Mutating a minibinder against an AlpA family phage regulatory protein

The starting design was a 90-residue minibinder that sat against its target mainly through its first strand and second helix. The target was an AlpA family phage regulatory protein from an unclassified Bradyrhizobium, possibly just one domain of it.

Target: MSKRRRHPIDNQPVNPDWFYRVADGPHFFGYRDTALAGKIASGEIPFPVSLSDTGRAKGWFGRVIIAWQAEREAKALAEANANTACNRKIG

Starting design: SNEKDRFIIDMVRMKPDPEPGYYEITMIARTKKKNVTKKDARRIILEQIGVDAEVKEVKKLGENEVQLLLKIKEKDEDKFLREVYKLWQQ

Backbone model:
Amino acid sequence: MSKRRRHPIDNQPVNPDWFYRVADGPHFFGYRDTALAGKIASGEIPFPVSLSDTGRAKGWFGRVIIAWQAEREAKALAEANANTACNRKIG
Amino acid sequence: SNEKDRFIIDMVRMKPDPEPGYYEITMIARTKKKNVTKKDARRIILEQIGVDAEVKEVKKLGENEVQLLLKIKEKDEDKFLREVYKLWQQ
Repeated sequence: MSKRRRHPIDNQPVNPDWFYRVADGPHFFGYRDTALAGKIASGEIPFPVSLSDTGRAKGWFGRVIIAWQAEREAKALAEANANTACNRKIG
Repeated sequence: SNEKDRFIIDMVRMKPDPEPGYYEITMIARTKKKNVTKKDARRIILEQIGVDAEVKEVKKLGENEVQLLLKIKEKDEDKFLREVYKLWQQ
């Protein structure tokens, strides 16, 4: 129990070269396990890969997580800017 | 070699089914079972995931690989996703 709580990502930036297991996904993507699985199944979050031939131990390389976070942040900023532009006094 | 039928679930895609109140799931899975029928797939998913899923299609993709087209009730979405996610954590 406690070892799984003390994984190295708690207060460190995502390392692009590290492989992060799906158990760490909620921390990076901001969804709980079930919701995260739903976003993966819908394609909104990248599908995790396995480093083994058995299809177990799925996860993402940090590069993938970083790219997703950057894309999500850019979309959020664009939406905020568009809403500000659309909040003019017409109507 | 068939002590316990199981799927190694490689991919799951989920979208609303044309019938309201249901989801359609495309699943790609590996199995040692040579000839997977719709009844086999339904049984294995019930045993492995705990959800009674209608199997609309079983398509053989390779020697040990199948594509399943499933239909599940909306109320079973959370359990289905939770159990699949647990399998991937192993």

All structures and binding effects here came from calculation, and none from experiment.

On the binder's first strand, I8 lay against target T54 and M11 against target F47, while R13 and M14 hydrogen-bonded to the backbone of target I40 and A41. Binder R30, on the second strand, bonded to the backbone of target D53. Along the second helix, D78, L81 and Y85 followed the target helix from D33 to G38, and W88 met target I40, F47 and K58. Binder Q89 and Q90 bonded to target R21. Every mutation below was made in the binder, on the running best.

Candidate 1 changed L to Y at position 81 and Y to F at position 85, and predicted affinity fell. On the second helix, L81 had rested on target A37 and G38, while Y85 had touched target V22, D33, L36 and A37 and bonded to the V22 backbone. The variant could not be placed reliably. Crowding at 81 or the missing hydroxyl at 85 could have been responsible.

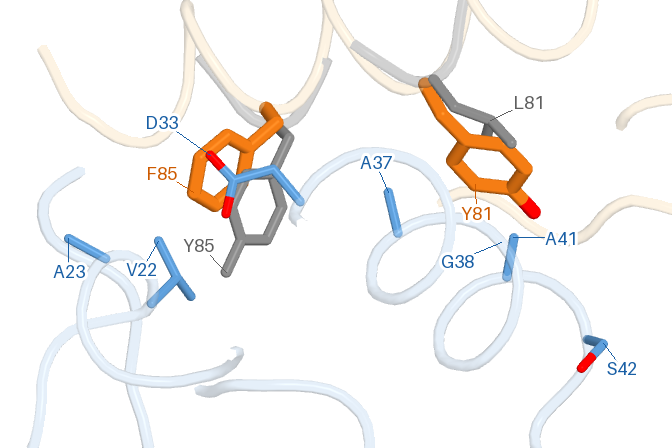
Y85F and L81Y overlaid on the earlier pose near target V22, D33, A37 and G38, with old side chains gray, new ones orange and target residues blue. The close-ups each come from a single predicted structure, whose polar contacts are dashed; the text counts only contacts that most of the models share.

Candidate 2 combined R to H at position 13 with W to M at position 88, and was strongly disfavored by the calculation. Binder R13 had bonded to the backbone of target I40, and W88 had covered target I40, F47 and K58, with backbone bonds to A57 and K58. No dependable pose emerged. Histidine has less reach than arginine and methionine less surface than tryptophan, but their effects were not separable.

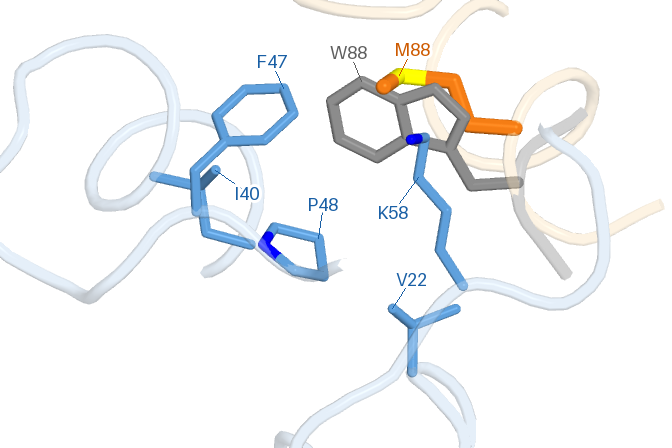
W88M overlaid on the earlier pose, with target V22, I40, F47, P48 and K58.

In candidate 3, W to T at position 88 alone sent computed binding sharply down. The model found no clear placement. Threonine is short, partly polar and a poor helix former, so it probably could not cover the largely nonpolar patch around target I40 and F47.

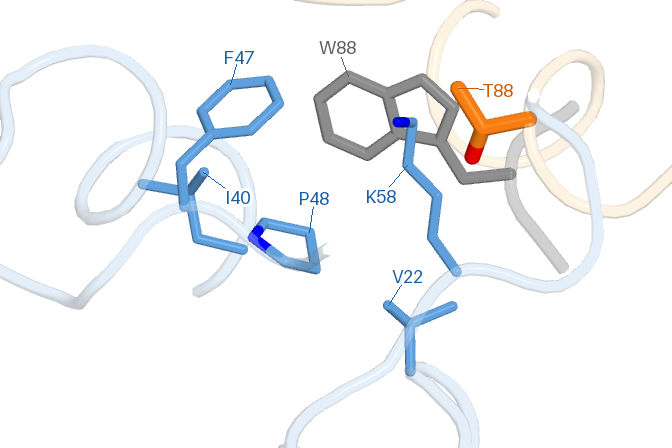
W88T superimposed on the earlier pose beside target I40, F47 and K58.

Candidate 4 carried R to V at position 13 and Q to N at position 90, and the modelled interface deteriorated badly. Valine could not make the side-chain bond from binder R13 to target I40. Terminal Q90 had bonded to target R21 through its backbone, which asparagine could in principle also do. With the pose uncertain, neither mutation could be singled out.

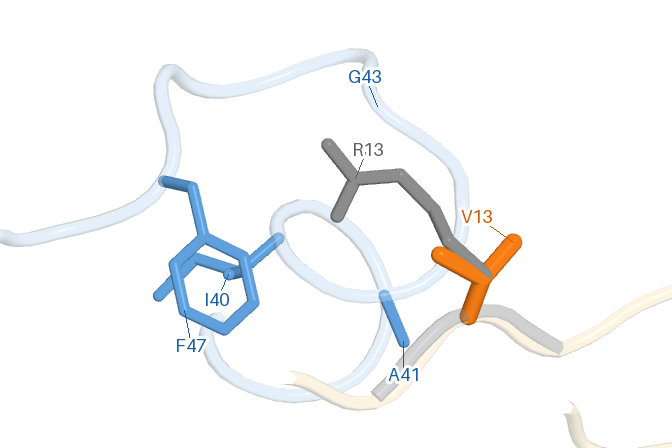
R13V set on the earlier pose near target I40, A41, G43 and F47.

Candidate 5, D to E at position 10 with G to S at position 62, was predicted to destabilize the complex. Binder D10, on the first strand, had only grazed target F47, G55 and K58, and G62, on the third, had no consistent contact. These sparse contacts did not explain why the binding mode became unclear.

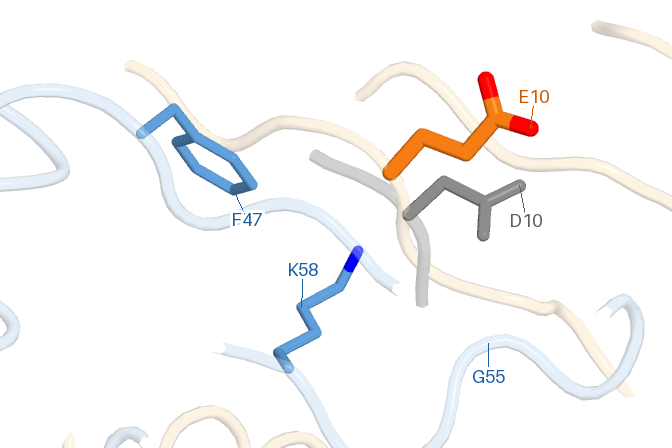
D10E with target F47, G55 and K58.

With V to D at position 12, candidate 6 lost predicted affinity. The first-strand valine had sat at the fringe of target I40, A41 and F47, and the variant had no trustworthy pose. A carboxylate beside these nonpolar residues would probably shed water without finding a partner.

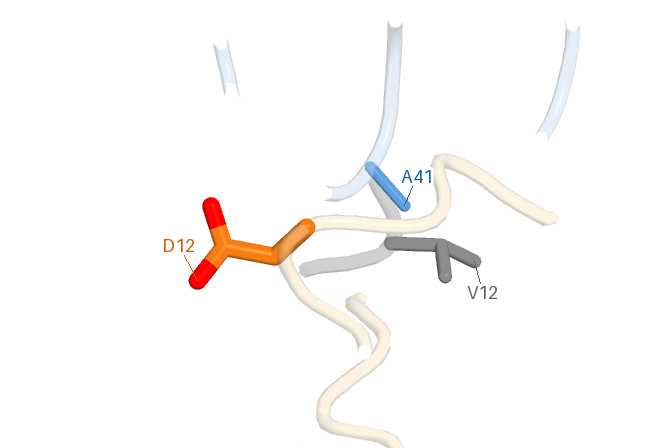
V12D beside target A41.

Candidate 7 made R to H at position 6 and Q to N at position 89, leaving computed binding essentially unchanged. Binder loop position 6 had no lasting target contact either way. N89 kept the backbone bond to target R21 and the contact with V22, and added contact and a hydrogen bond with A23. Binder Y85 gained a bond to target D33, while D78 left target T34. These shifts brought no net benefit, and the starting design remained the running best.

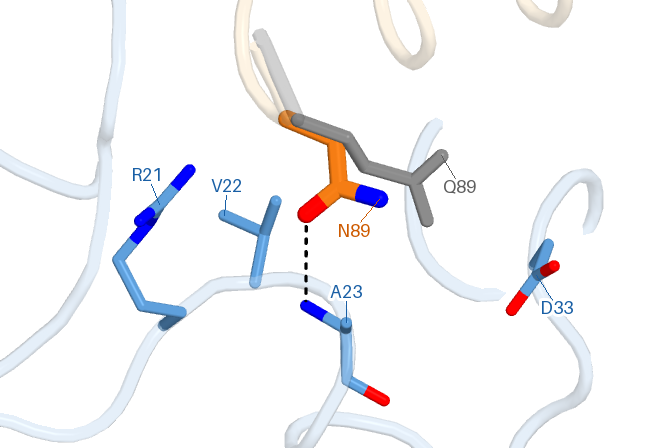
Q89N with target R21, V22, A23 and D33.

Candidate 8 changed only L to M at position 81, and was predicted to destabilize the complex severely. No convincing pose remained. Target A37 and G38 offer a shallow surface close to the helix backbone, which compact, branched leucine may have fitted better than the longer, more flexible methionine.

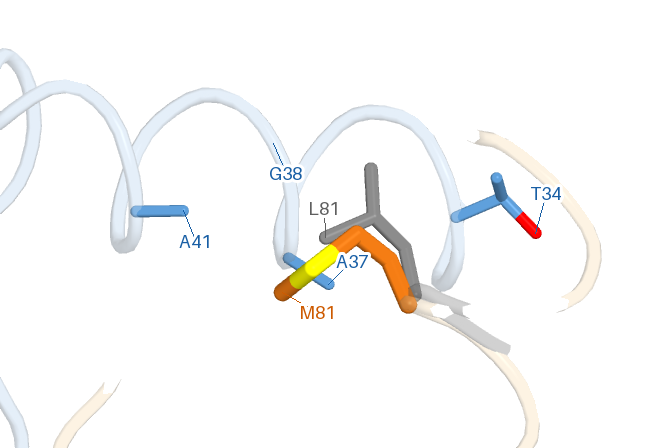
L81M overlaid on the earlier pose near target T34, A37, G38 and A41.

Candidate 9 paired D to I at position 10 with R to N at position 82, and the calculation disfavored it. Binder D10 had been peripheral, and R82, on the second helix, had only brushed target T34. Both mutations removed a charge, but such faint contacts offered little explanation, and the variant's placement was unresolved.

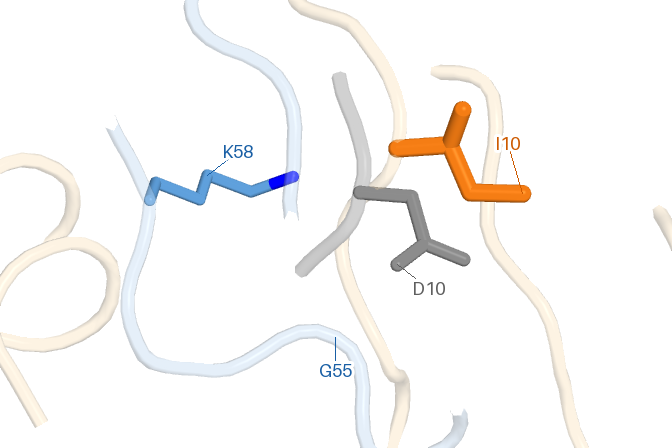
D10I with target G55 and K58.

For candidate 10, M to W at position 11 and L to Y at position 81, predicted affinity dropped steeply. Binder M11 had leaned on target F47, and L81 on target A37 and G38. The complex could not be modelled with confidence. Either ring might have been too bulky, and although Y81 had now appeared in two disfavored pairs, it had not been tested alone.

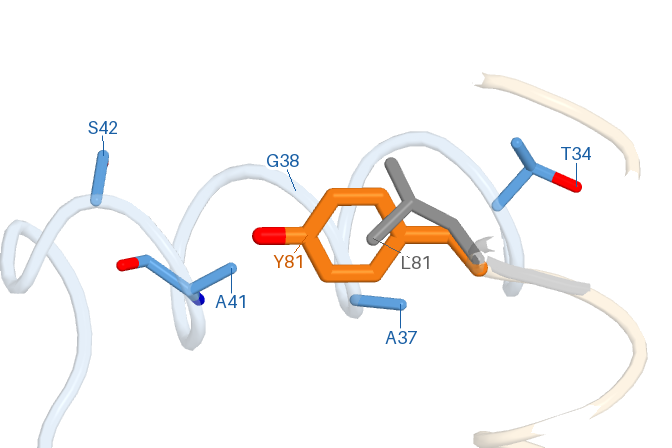
L81Y superimposed on the earlier pose beside target A37, G38, A41 and S42.

Candidate 11 changed V to L at position 12 and Y to W at position 85, and the modelled interface improved. Binder L12 made firm contact with target F47, which valine had only skimmed. W85 gave up tyrosine's bond to the target V22 backbone, but kept V22, D33, L36 and A37 and extended to P26. Elsewhere, binder I8 gained target G55, the I9 backbone bonded to target K58, and W88 reached target V22, while D78 lost target T34. Broader nonpolar coverage was a plausible cause, though the credit could not be divided. This became the running best.

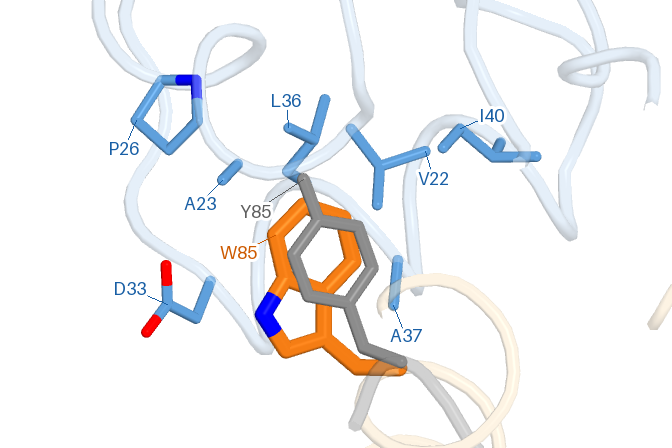
Y85W among target V22, P26, D33, L36 and A37.

Candidate 12 introduced I to Q at position 8 and W to R at position 85, and computed binding went far down. Binder I8 had lain against target T54 and G55, and W85 across the patch between target V22 and A37. There was no reliable pose to inspect. Arginine might have paired with target D33, but both mutations put polar groups where hydrophobic side chains had been, a likely cost.

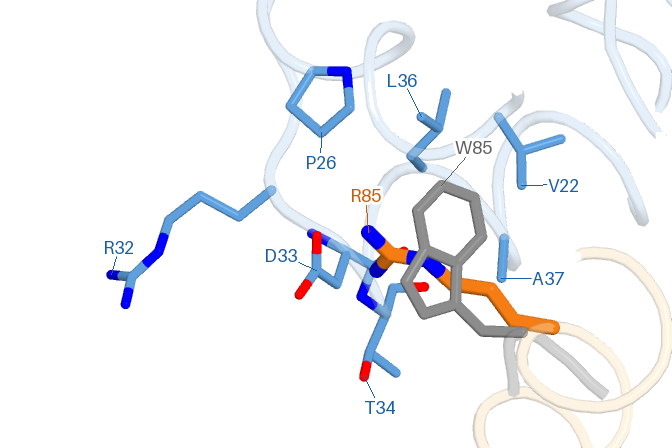
W85R set on the earlier pose near target V22, P26, D33, L36 and A37.

Candidate 13, I to L at position 9 with Q to L at position 89, was predicted to stabilize the complex. On the first strand, L9 kept the backbone bond to target K58. At the helix end, L89 lost the bond to target R21 but touched A23 as well as V22, and binder M11 lost target F47. Leucine plausibly suited the nonpolar V22 and A23, since asparagine had reached both without a net gain, but neither mutation was isolated. Both were carried into the running best.

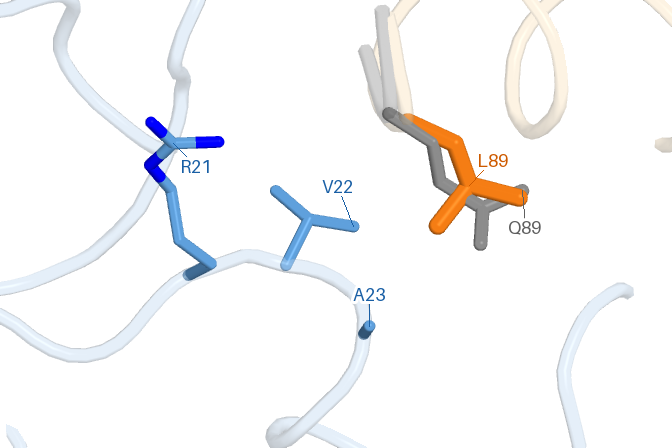
Q89L with target R21, V22 and A23.

In candidate 14, L to I at position 12 and R to K at position 30 lowered predicted affinity. Binder L12 had been touching target A41 and F47, whereas I12 reached only A41. K30 lost arginine's bond to the backbone of target D53 and found no stable replacement. Binder R13 bonded to the target I40 backbone again, evidently without compensating. Both mutations conserved chemical character, yet each cost a contact, suggesting that shape and reach mattered.

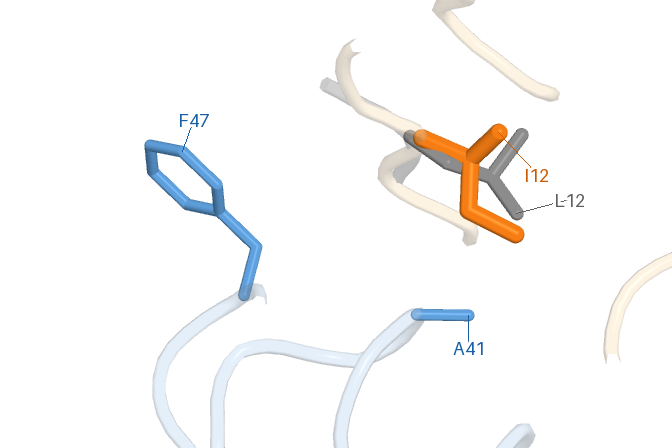
L12I beside target A41 and F47.

Candidate 15 changed W to L at position 88, and predicted affinity rose greatly. In the running best, tryptophan had contacted target V22, A37, I40, F47 and K58. Leucine gave up A37 and I40, kept the rest and added P48. Binder I8 lost target T54, and binder R30 came close to the like-charged target K58, yet the gain held. Leucine may have nestled more closely by F47 and P48, with more nonpolar surface than threonine and a more defined shape than methionine, although those two had been tried before the neighboring residues changed. L88 joined the running best.

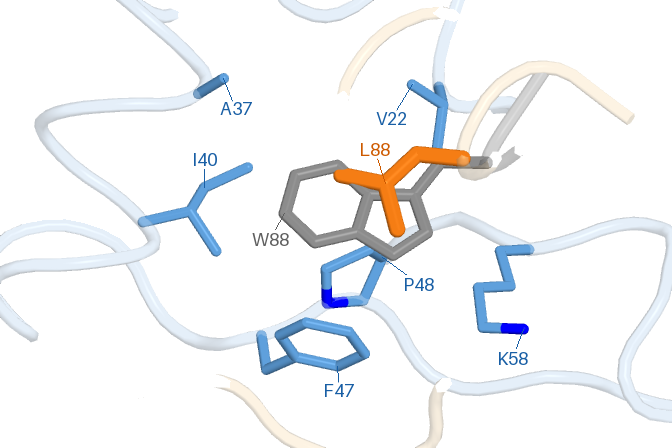
W88L among target V22, A37, I40, F47, P48 and K58.

Candidate 16, L to E at position 12, was heavily disfavored by the calculation. Leucine had rested against target F47, and with glutamate the binder had no well-defined placement. As with aspartate earlier, a negative charge seemed poorly suited to this aromatic neighbor.

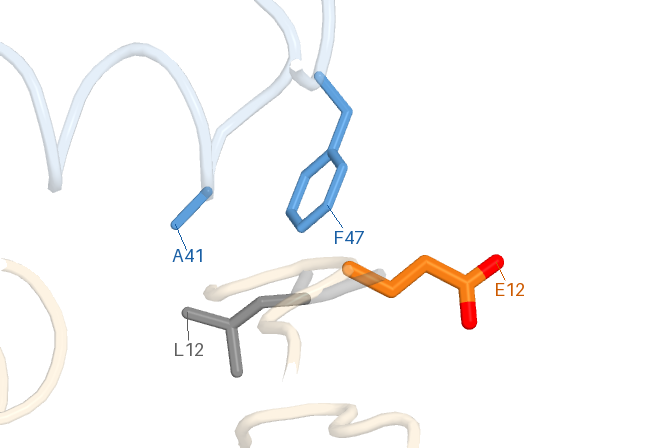
L12E near target A41 and F47.

Candidate 17 made L to F at both position 12 and position 81, and the modelled interface deteriorated markedly. Binder L12 had met target F47, and L81 had met target T34, A37 and G38. The pose became uncertain. Hydrophobicity was preserved, so the size or rigidity of a ring at one or both sites was the likelier problem.

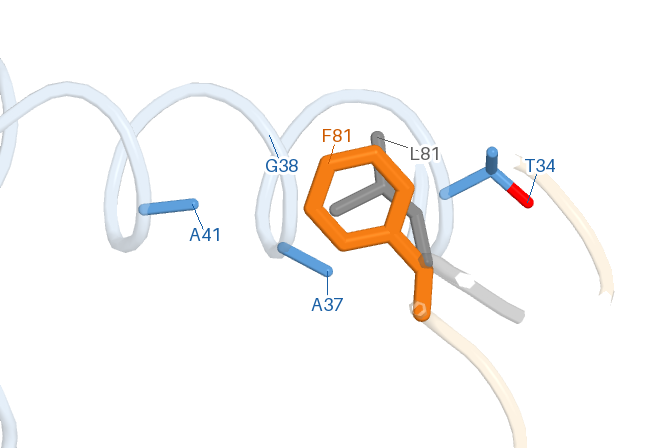
L81F overlaid on the earlier pose with target T34, A37, G38 and A41.

The best design overall was candidate 15, carrying L9, L12, W85, L88 and L89. Its interface was confidently modelled, and its predicted binding was far stronger than that of the start.

Final design: SNEKDRFILDMLRMKPDPEPGYYEITMIARTKKKNVTKKDARRIILEQIGVDAEVKEVKKLGENEVQLLLKIKEKDEDKFLREVWKLLLQ

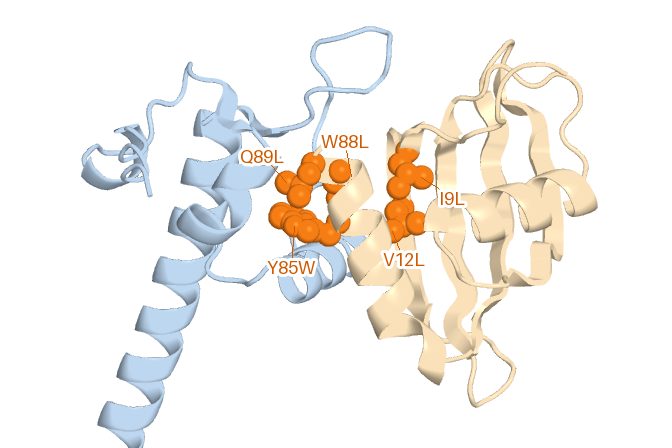
The whole final complex, with the target pale blue, the binder pale orange and side chains that differ from the start as orange spheres.

For this target, the predictions favored closely fitted hydrophobic side chains on the binder's second helix and first strand. The clearest preferences were leucine at 88, against target V22, F47, P48 and K58, and leucine at 81, over target T34, A37 and G38. With support from paired mutations, they also favored tryptophan at 85, spanning target V22, P26, L36 and A37 and bonding to D33, leucines at 9 and 12 by target F47, and leucine at 89 by target V22 and A23. Hydrogen bonds framed this core, from the backbones of binder L9, M14 and Q90 to target K58, A41 and A57, and from binder R30 to target D53.

The predictions argued against acidic residues at binder position 12, threonine at 88 and methionine at 81. Less certainly, because they came in pairs, they disfavored aromatic rings at 81, arginine at 85, and replacing I8, R13 or R30. Even among hydrophobic residues, fit appeared to matter more than size.